# Substitutions in a minibinder against flavin reductase

The binder covers a mostly helical surface of flavin reductase, where nonpolar and aromatic side chains lie among serines, small residues and an acidic glutamate. It is a 79-residue minibinder with three helices. Every structure and effect on binding described here is a computed prediction, not a measurement.

Target sequence: MTTHGPVLPVWTCGGCNGPWPCATRRKELAAEFDGAPVSLALYMGSYLVSAAEDLTWVPAGLLHRRFLGWIR

Starting binder sequence: PKAALKLLKKNLKRLKRLLEAGSSHAKEIFFLLAEALFDAAGLYDGNVKKLEVKNFSEDDKKEIIKIFENIKEIAKKHQ

A model of the two together, with the target as the first chain:
């Protein structure tokens, strides 16, 4: 089984090794939260806060786009 | 969904402590997060009572409203 969860503290995808959330995880989440954008934003927002604590050198705007910018 | 609310509450407490400590990085993250959440919820005038969330029980909706009100309070304090 391959899961596409974040590998902390580097925040890479455990399945793809690229930056989390990876394309596969974004598709999974979009399907799971279909019709519920507030719920998805809450979900990703909680992870954004955690990521900001780990990735202190990444500008806040880039983290925001990475975690929340793909939601619509 | 309930796990996301629990995590967000925990992380908002951490973020609040960092804001009180004067972290400019935490302040940037907080205001971007607040903007994104209010935009997603359609709360353009800041009226949290107009919150519409699908797939949440009435109890969960009350918790979400408290989170949004807490975000508003923190934003007011640290503006």
């Amino acid at each position: 089984m391959t899961t596409h969860g974040p590998v902390l503290p580097v925040w890479t995808c455990g399945g793809c090794n690229g930056p989390w959330p990876c394309a596969t995880r974004r598709k999974e989440l979009a399907a799971e939260f279909d019709g519920a954008p507030v719920s998805l934003a809450l979900y990703m927002g909680s992870y954004l806060v955690s990521a900001a604590e780990d990735l202190t050198w990444v500008p806040a705007g880039l983290l925001h786009r990475r975690f929340l910018g793909w939601i619509r | 969904p309930k796990a996301a609310l629990k995590l967000l509450k925990k992380n908002l407490k951490r973020l609040k402590r960092l804001l009180e400590a004067g972290s400019s990085h935490a302040k940037e993250i907080f205001f971007l997060l607040a903007e994104a959440l209010f935009d997603a919820a359609g709360l353009y005038d800041g009226n949290v009572k107009k919150l519409e969330v699908k797939n949440f029980s009435e109890d969960d909706k009350k918790e979400i409203i408290k989170i949004f009100e807490n975000i508003k309070e923190i934003a007011k304090k640290h503006q």

In the starting design, binder helix 1 runs along the target from Y43 to E53. Helix 2 covers target A41, L42, G45, A52, A60 and H64, the following loop meets target V38 and S39, and helix 3 touches target L42. Each candidate makes substitutions in the best design so far and is compared with it.

## 1. L7M and L18R

Together, L7M and L18R in helix 1 give a large predicted gain. M7 lies against target S46 and Y47, as the leucine does. L18 has no lasting contact, whereas R18 reaches target E53 and forms a salt bridge. Binder H25 also settles against target A52 and T56 and hydrogen-bonds to the backbone of V58.

The charge pairing is a plausible contributor, although this candidate does not separate the substitutions. Both are carried forward.

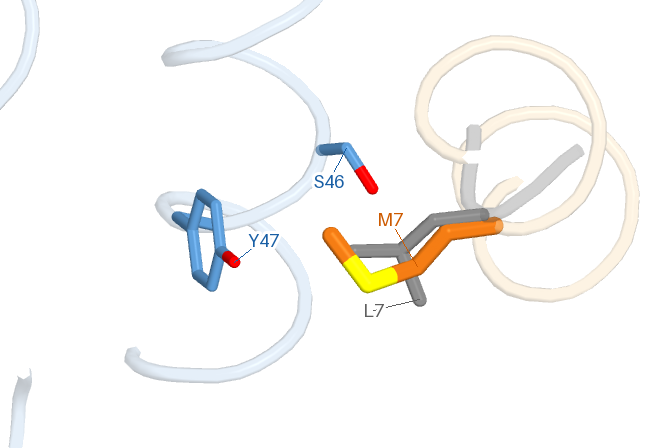
L7M beside target S46 and Y47, with the old side chain in gray, the new one in orange and target residues in blue. Dashes in these pictures mark polar contacts in a single prediction; the description keeps to bonds found in a majority of the models.

## 2. N55Y

N55Y, in the binder loop, is predicted to be severely damaging. The asparagine only grazes target G35 and A36, and with tyrosine the binder cannot be placed reliably on the target. The loop may need asparagine's backbone preferences or lack room for a ring, but such faint contacts do not explain the loss. N55 stays.

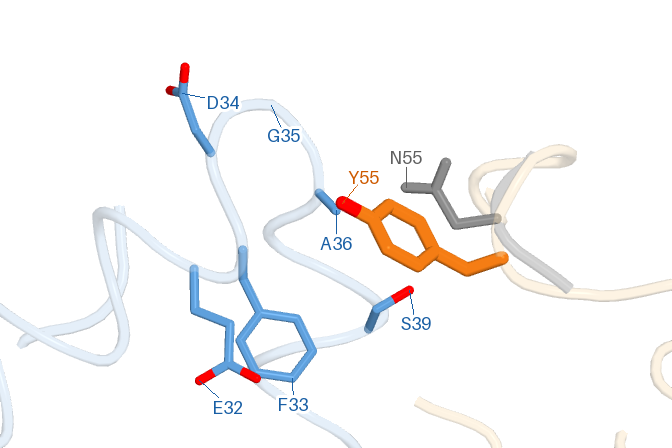
N55Y with target E32, F33, D34, G35, A36 and S39.

## 3. A4I

A4I, near the start of helix 1, is predicted to stabilize the complex. Alanine touches only target Y43, while isoleucine keeps that contact and extends to F33 and L42. The larger nonpolar side chain probably covers a hydrophobic patch that a methyl group leaves partly open. I4 becomes part of the best design so far.

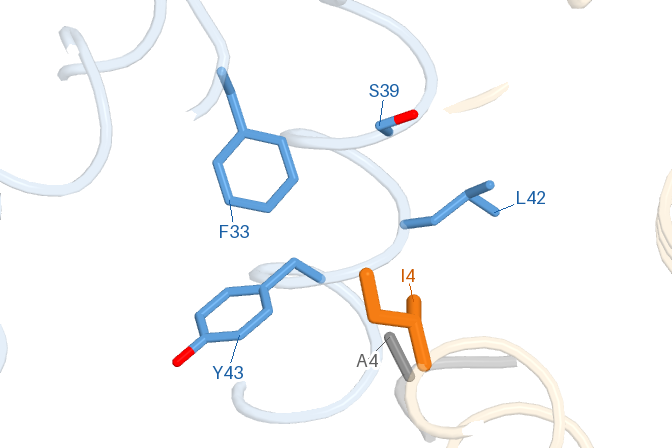
A4I among target F33, S39, L42 and Y43.

## 4. I4K and D39I

Pairing I4K in helix 1 with D39I in helix 2 brings a large predicted loss. Beforehand, I4 rests on target F33, L42 and Y43, and D39 just brushes target R72. Afterward, the binder's placement is too uncertain to assign contacts.

A charged lysine would suit the hydrophobic patch poorly, and removing the aspartate could cost a weak attraction to the arginine. Either or both may be responsible, and neither is kept.

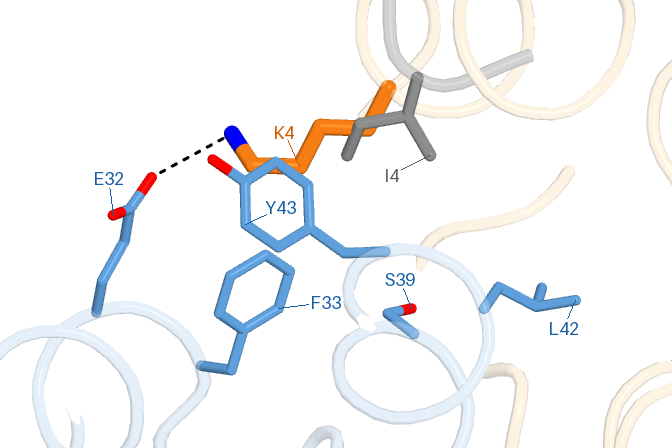
I4K with target E32, F33, S39, L42 and Y43.

## 5. N11R

N11R, in the middle of helix 1, is predicted to be tolerated, with essentially no change. Asparagine hydrogen-bonds to target S46, including its backbone, and to S50, while touching V49. Arginine keeps the bonds to S46 and lies along S46, V49 and S50, but the bond to S50 disappears, as does one between the binder's L8 backbone and target S46. Broader packing may offset these losses. N11 is retained.

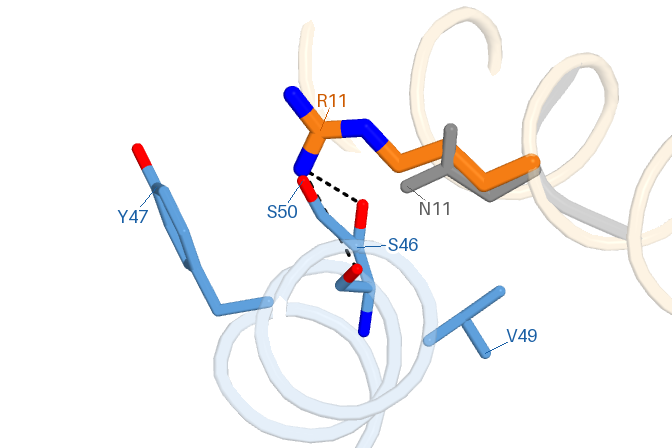
N11R next to target S46, Y47, V49 and S50.

## 6. R18A

R18A in helix 1 is predicted to destabilize the complex. In the best design so far, arginine lies against target E53, whereas alanine makes no consistent contact. Binder H25 also loses touch with target T56. Since neither leucine nor alanine engages the target from here, arginine's reach and positive charge seem useful beside the glutamate. R18 stays.

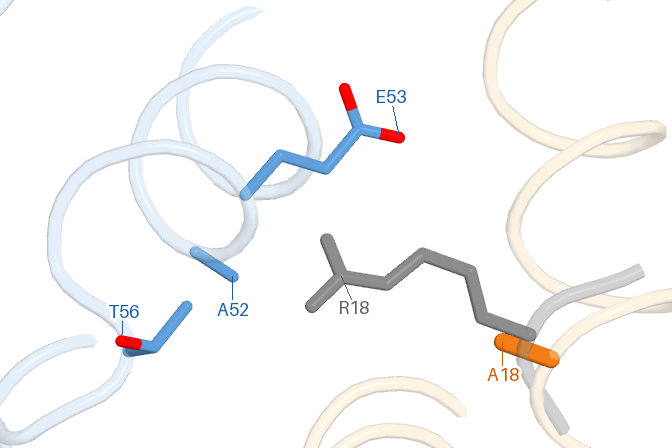
R18A with target A52, E53 and T56.

## 7. L8F

L8F in helix 1 is predicted to be advantageous. Both residues touch target L42 and hydrogen-bond through their backbone to target S46, though phenylalanine gives up leucine's packing against that serine. Binder N11 also loses a hydrogen bond to S46, and binder I64 leaves target L42.

The ring may cover L42 more fully, but the contacts alone do not account for the gain. F8 is carried forward.

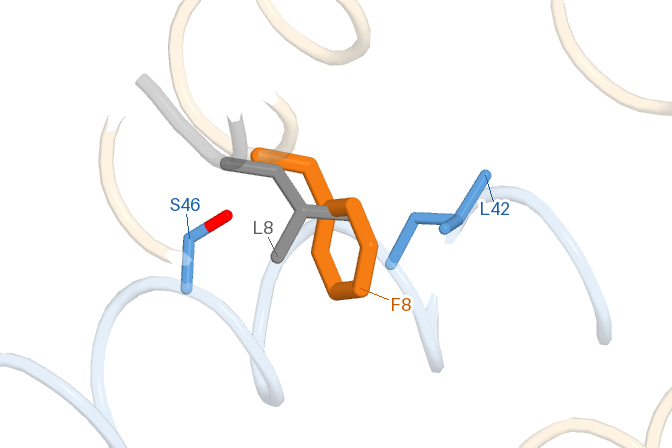
L8F beside target L42 and S46.

## 8. L15R and L32Q

The combination of L15R in helix 1 and L32Q in helix 2 is predicted to destabilize the complex greatly. L15 normally covers target V49, and L32 sits against target A60 and H64. With both replaced, no dependable bound arrangement emerges. Putting charged or polar groups where leucines meet the target probably makes those areas harder to bury, though the share of each substitution is unknown. Both leucines remain.

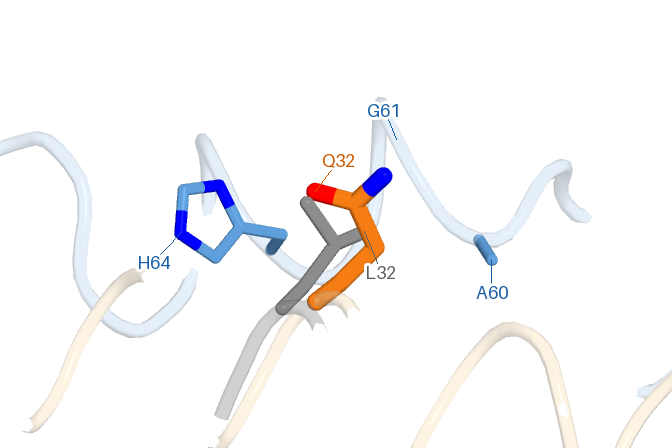
L32Q near target A60, G61 and H64.

## 9. K54R

The loop substitution K54R is predicted to be neutral. Neither lysine nor arginine holds a contact with the target here, and the exchange preserves a long, positively charged side chain, so the interface presumably sees little difference. The design keeps K54.

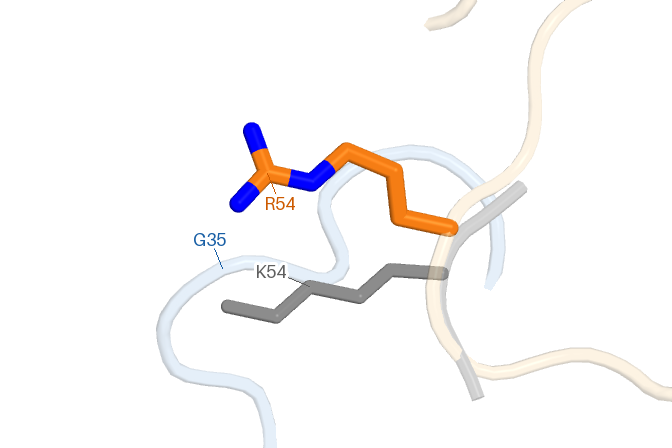
K54R with target G35.

## 10. L37F

A large predicted loss follows from L37F in helix 2. Phenylalanine meets the same target residues as leucine, A41 and L42. Elsewhere, binder F8 gains a contact with target G45, while binder V53 loses its contact with target V38.

These shifts suggest that the ring fits only by moving the binder and loosening its loop. An unchanged set of neighbors can thus hide a poorer fit. L37 stays.

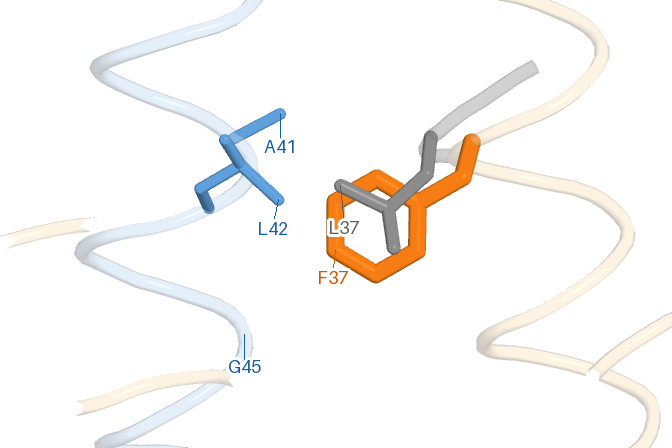
L37F against target A41, L42 and G45.

## 11. N11Q

N11Q in helix 1 leaves predicted binding about level. Like asparagine, glutamine hydrogen-bonds to the backbone of target S46 and to S50, and touches S46 and V49. The site apparently has room for the same amide on a longer side chain, but offers it no new partner. The substitution is not adopted.

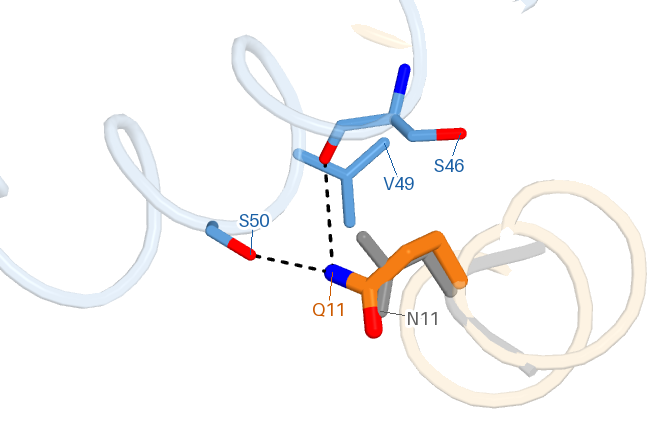
N11Q beside target S46, V49 and S50.

## 12. L33W

L33W in helix 2 is predicted to be highly damaging. Leucine sits over target G45, where the absence of a side chain lets a neighboring helix come close. Tryptophan keeps that contact and adds target L48, but binder N11 loses its hydrogen bond to target S50. The bulky indole may wedge the surfaces apart, outweighing its extra reach. L33 is retained.

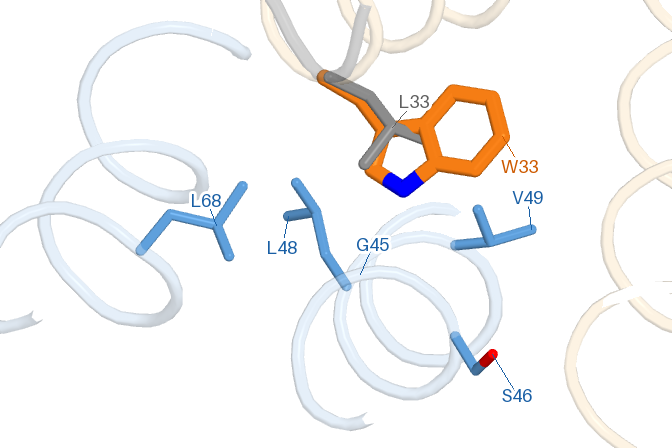
L33W among target G45, S46, L48, V49 and L68.

## 13. N11R and K66E

N11R in helix 1, now combined with K66E in helix 3, is predicted to be tolerated without a clear gain or loss. Arginine preserves the packing against target S46 and V49 and the hydrogen bond to S50, but drops the bond to the S46 backbone. Binder position 66 has no regular partner on the target with either charge.

The result agrees with position 11 accepting several polar side chains. Neither substitution is carried forward.

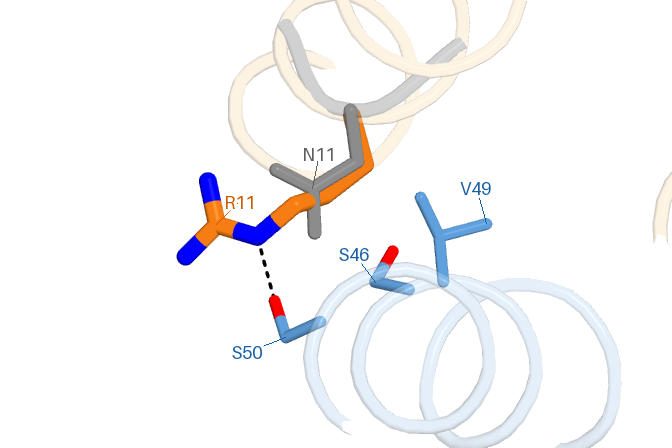
N11R with target S46, V49 and S50.

## 14. L32Y

With L32Y in helix 2, predicted binding is essentially unchanged. Tyrosine maintains leucine's contacts with target A60 and H64 and also touches G61. This part of the surface seems to have space for a ring, unlike the sites facing binder positions 33 and 37, yet the added contact brings no evident benefit. L32 stays.

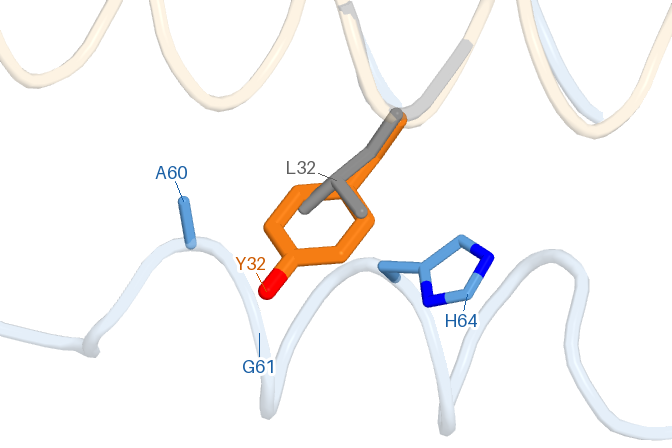
L32Y next to target A60, G61 and H64.

## 15. A75G

A75G, late in helix 3, is predicted to be neutral. Neither residue makes a sustained contact with the target. Glycine generally favors a helix less than alanine does, but any such cost near the chain end does not show in the modelled binding. The design keeps A75.

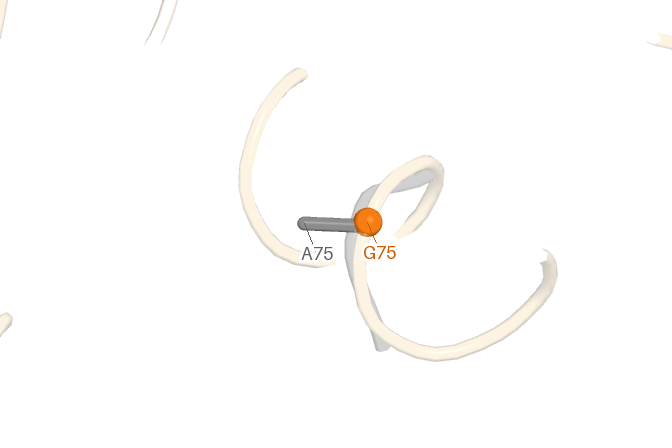
A75G, with no target residue close enough to be drawn.

## 16. H25I

H25I in helix 2 produces a predicted loss. Histidine rests against target A52 and A60 and hydrogen-bonds to the backbone of V58. Isoleucine's side chain cannot form that bond and finds no stable contact of its own. Binder I29 also parts from target L63, and a new hydrogen bond from binder R14 to target S50 apparently fails to compensate. The polar ring likely helps anchor this end of the helix, and H25 remains.

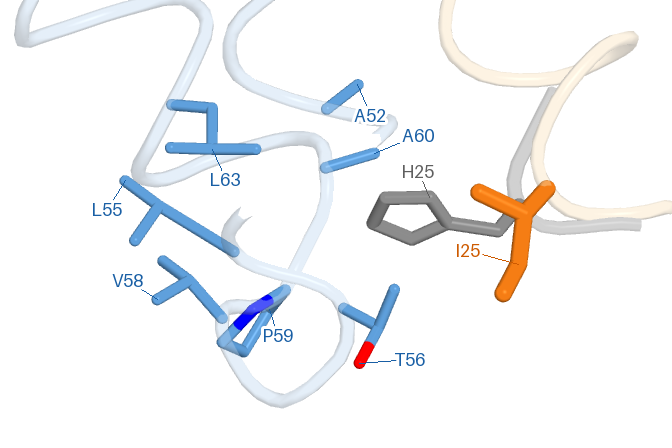
H25I with target A52, L55, T56, V58, P59, A60 and L63.

## 17. L33V and D39N

L33V and D39N, both in helix 2, are together predicted to be strongly damaging. L33 covers target G45 and D39 has only a marginal contact with target R72, while the substituted binder has no well-defined position on the target.

Valine is shorter than leucine and less suited to a helix, so it may leave a gap over the glycine. The loss of charge at position 39 could also matter, and the effects cannot be separated. Neither substitution is kept.

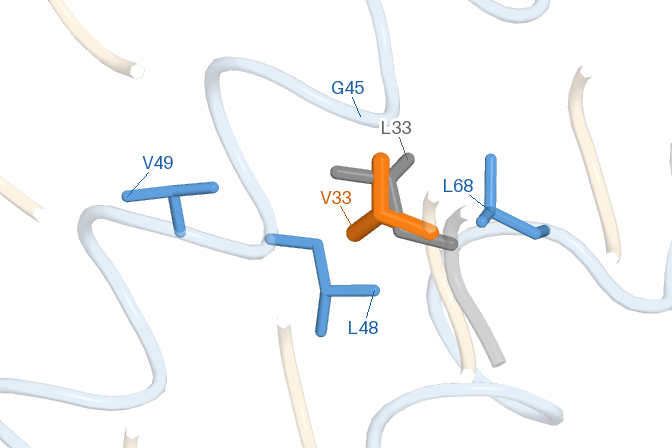
L33V near target G45, L48, V49 and L68.

## The final design

The best design of the series carries A4I, L7M, L8F and L18R. It shows a large predicted gain over the start, and its interface is modelled with confidence.

Final binder sequence: PKAILKMFKKNLKRLKRRLEAGSSHAKEIFFLLAEALFDAAGLYDGNVKKLEVKNFSEDDKKEIIKIFENIKEIAKKHQ

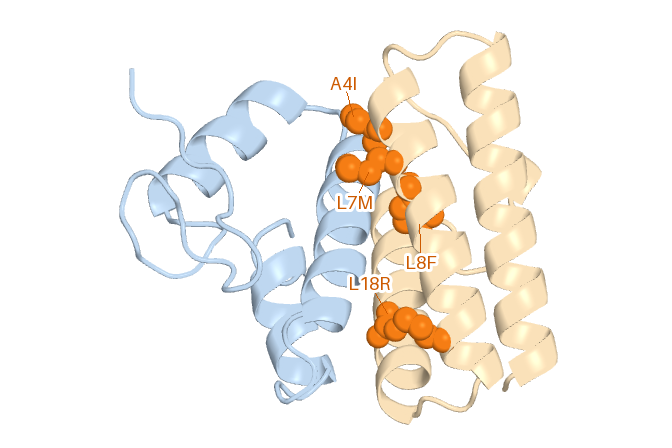
The whole final complex, with the target in pale blue, the binder in pale orange and the side chains that differ from the start as orange spheres.

## What this target wants from a binder

Along helix 1, the predictions favor substantial nonpolar side chains over target F33, L42 and Y43, with isoleucine at binder position 4 and phenylalanine at 8. Binder M7 and L15 continue the packing over target Y47 and V49. Position 11 accepts asparagine, glutamine or arginine, each able to hydrogen-bond in the region of target S46 and S50. Binder R14 and R18 supply long, positive side chains beside target E53.

Along helix 2, the predictions favor histidine at position 25, where it can bond to the backbone of target V58, and leucines at 33 and 37 over target G45, A41 and L42. Position 32 takes leucine or tyrosine against target A60 and H64. Binder I29 adds nonpolar packing nearby, while V53, F56 and F68 cover the area around target V38 and S39. The substitutions tried at binder positions 54, 66 and 75 offer no predicted advantage.

The predictions argue against bulky rings at binder positions 33 and 37, tyrosine at 55, alanine at 18 and isoleucine at 25. Charged or polar replacements at 4, 15 and 32, valine at 33 and removal of binder D39 also call for caution, although the evidence for these comes only from paired substitutions.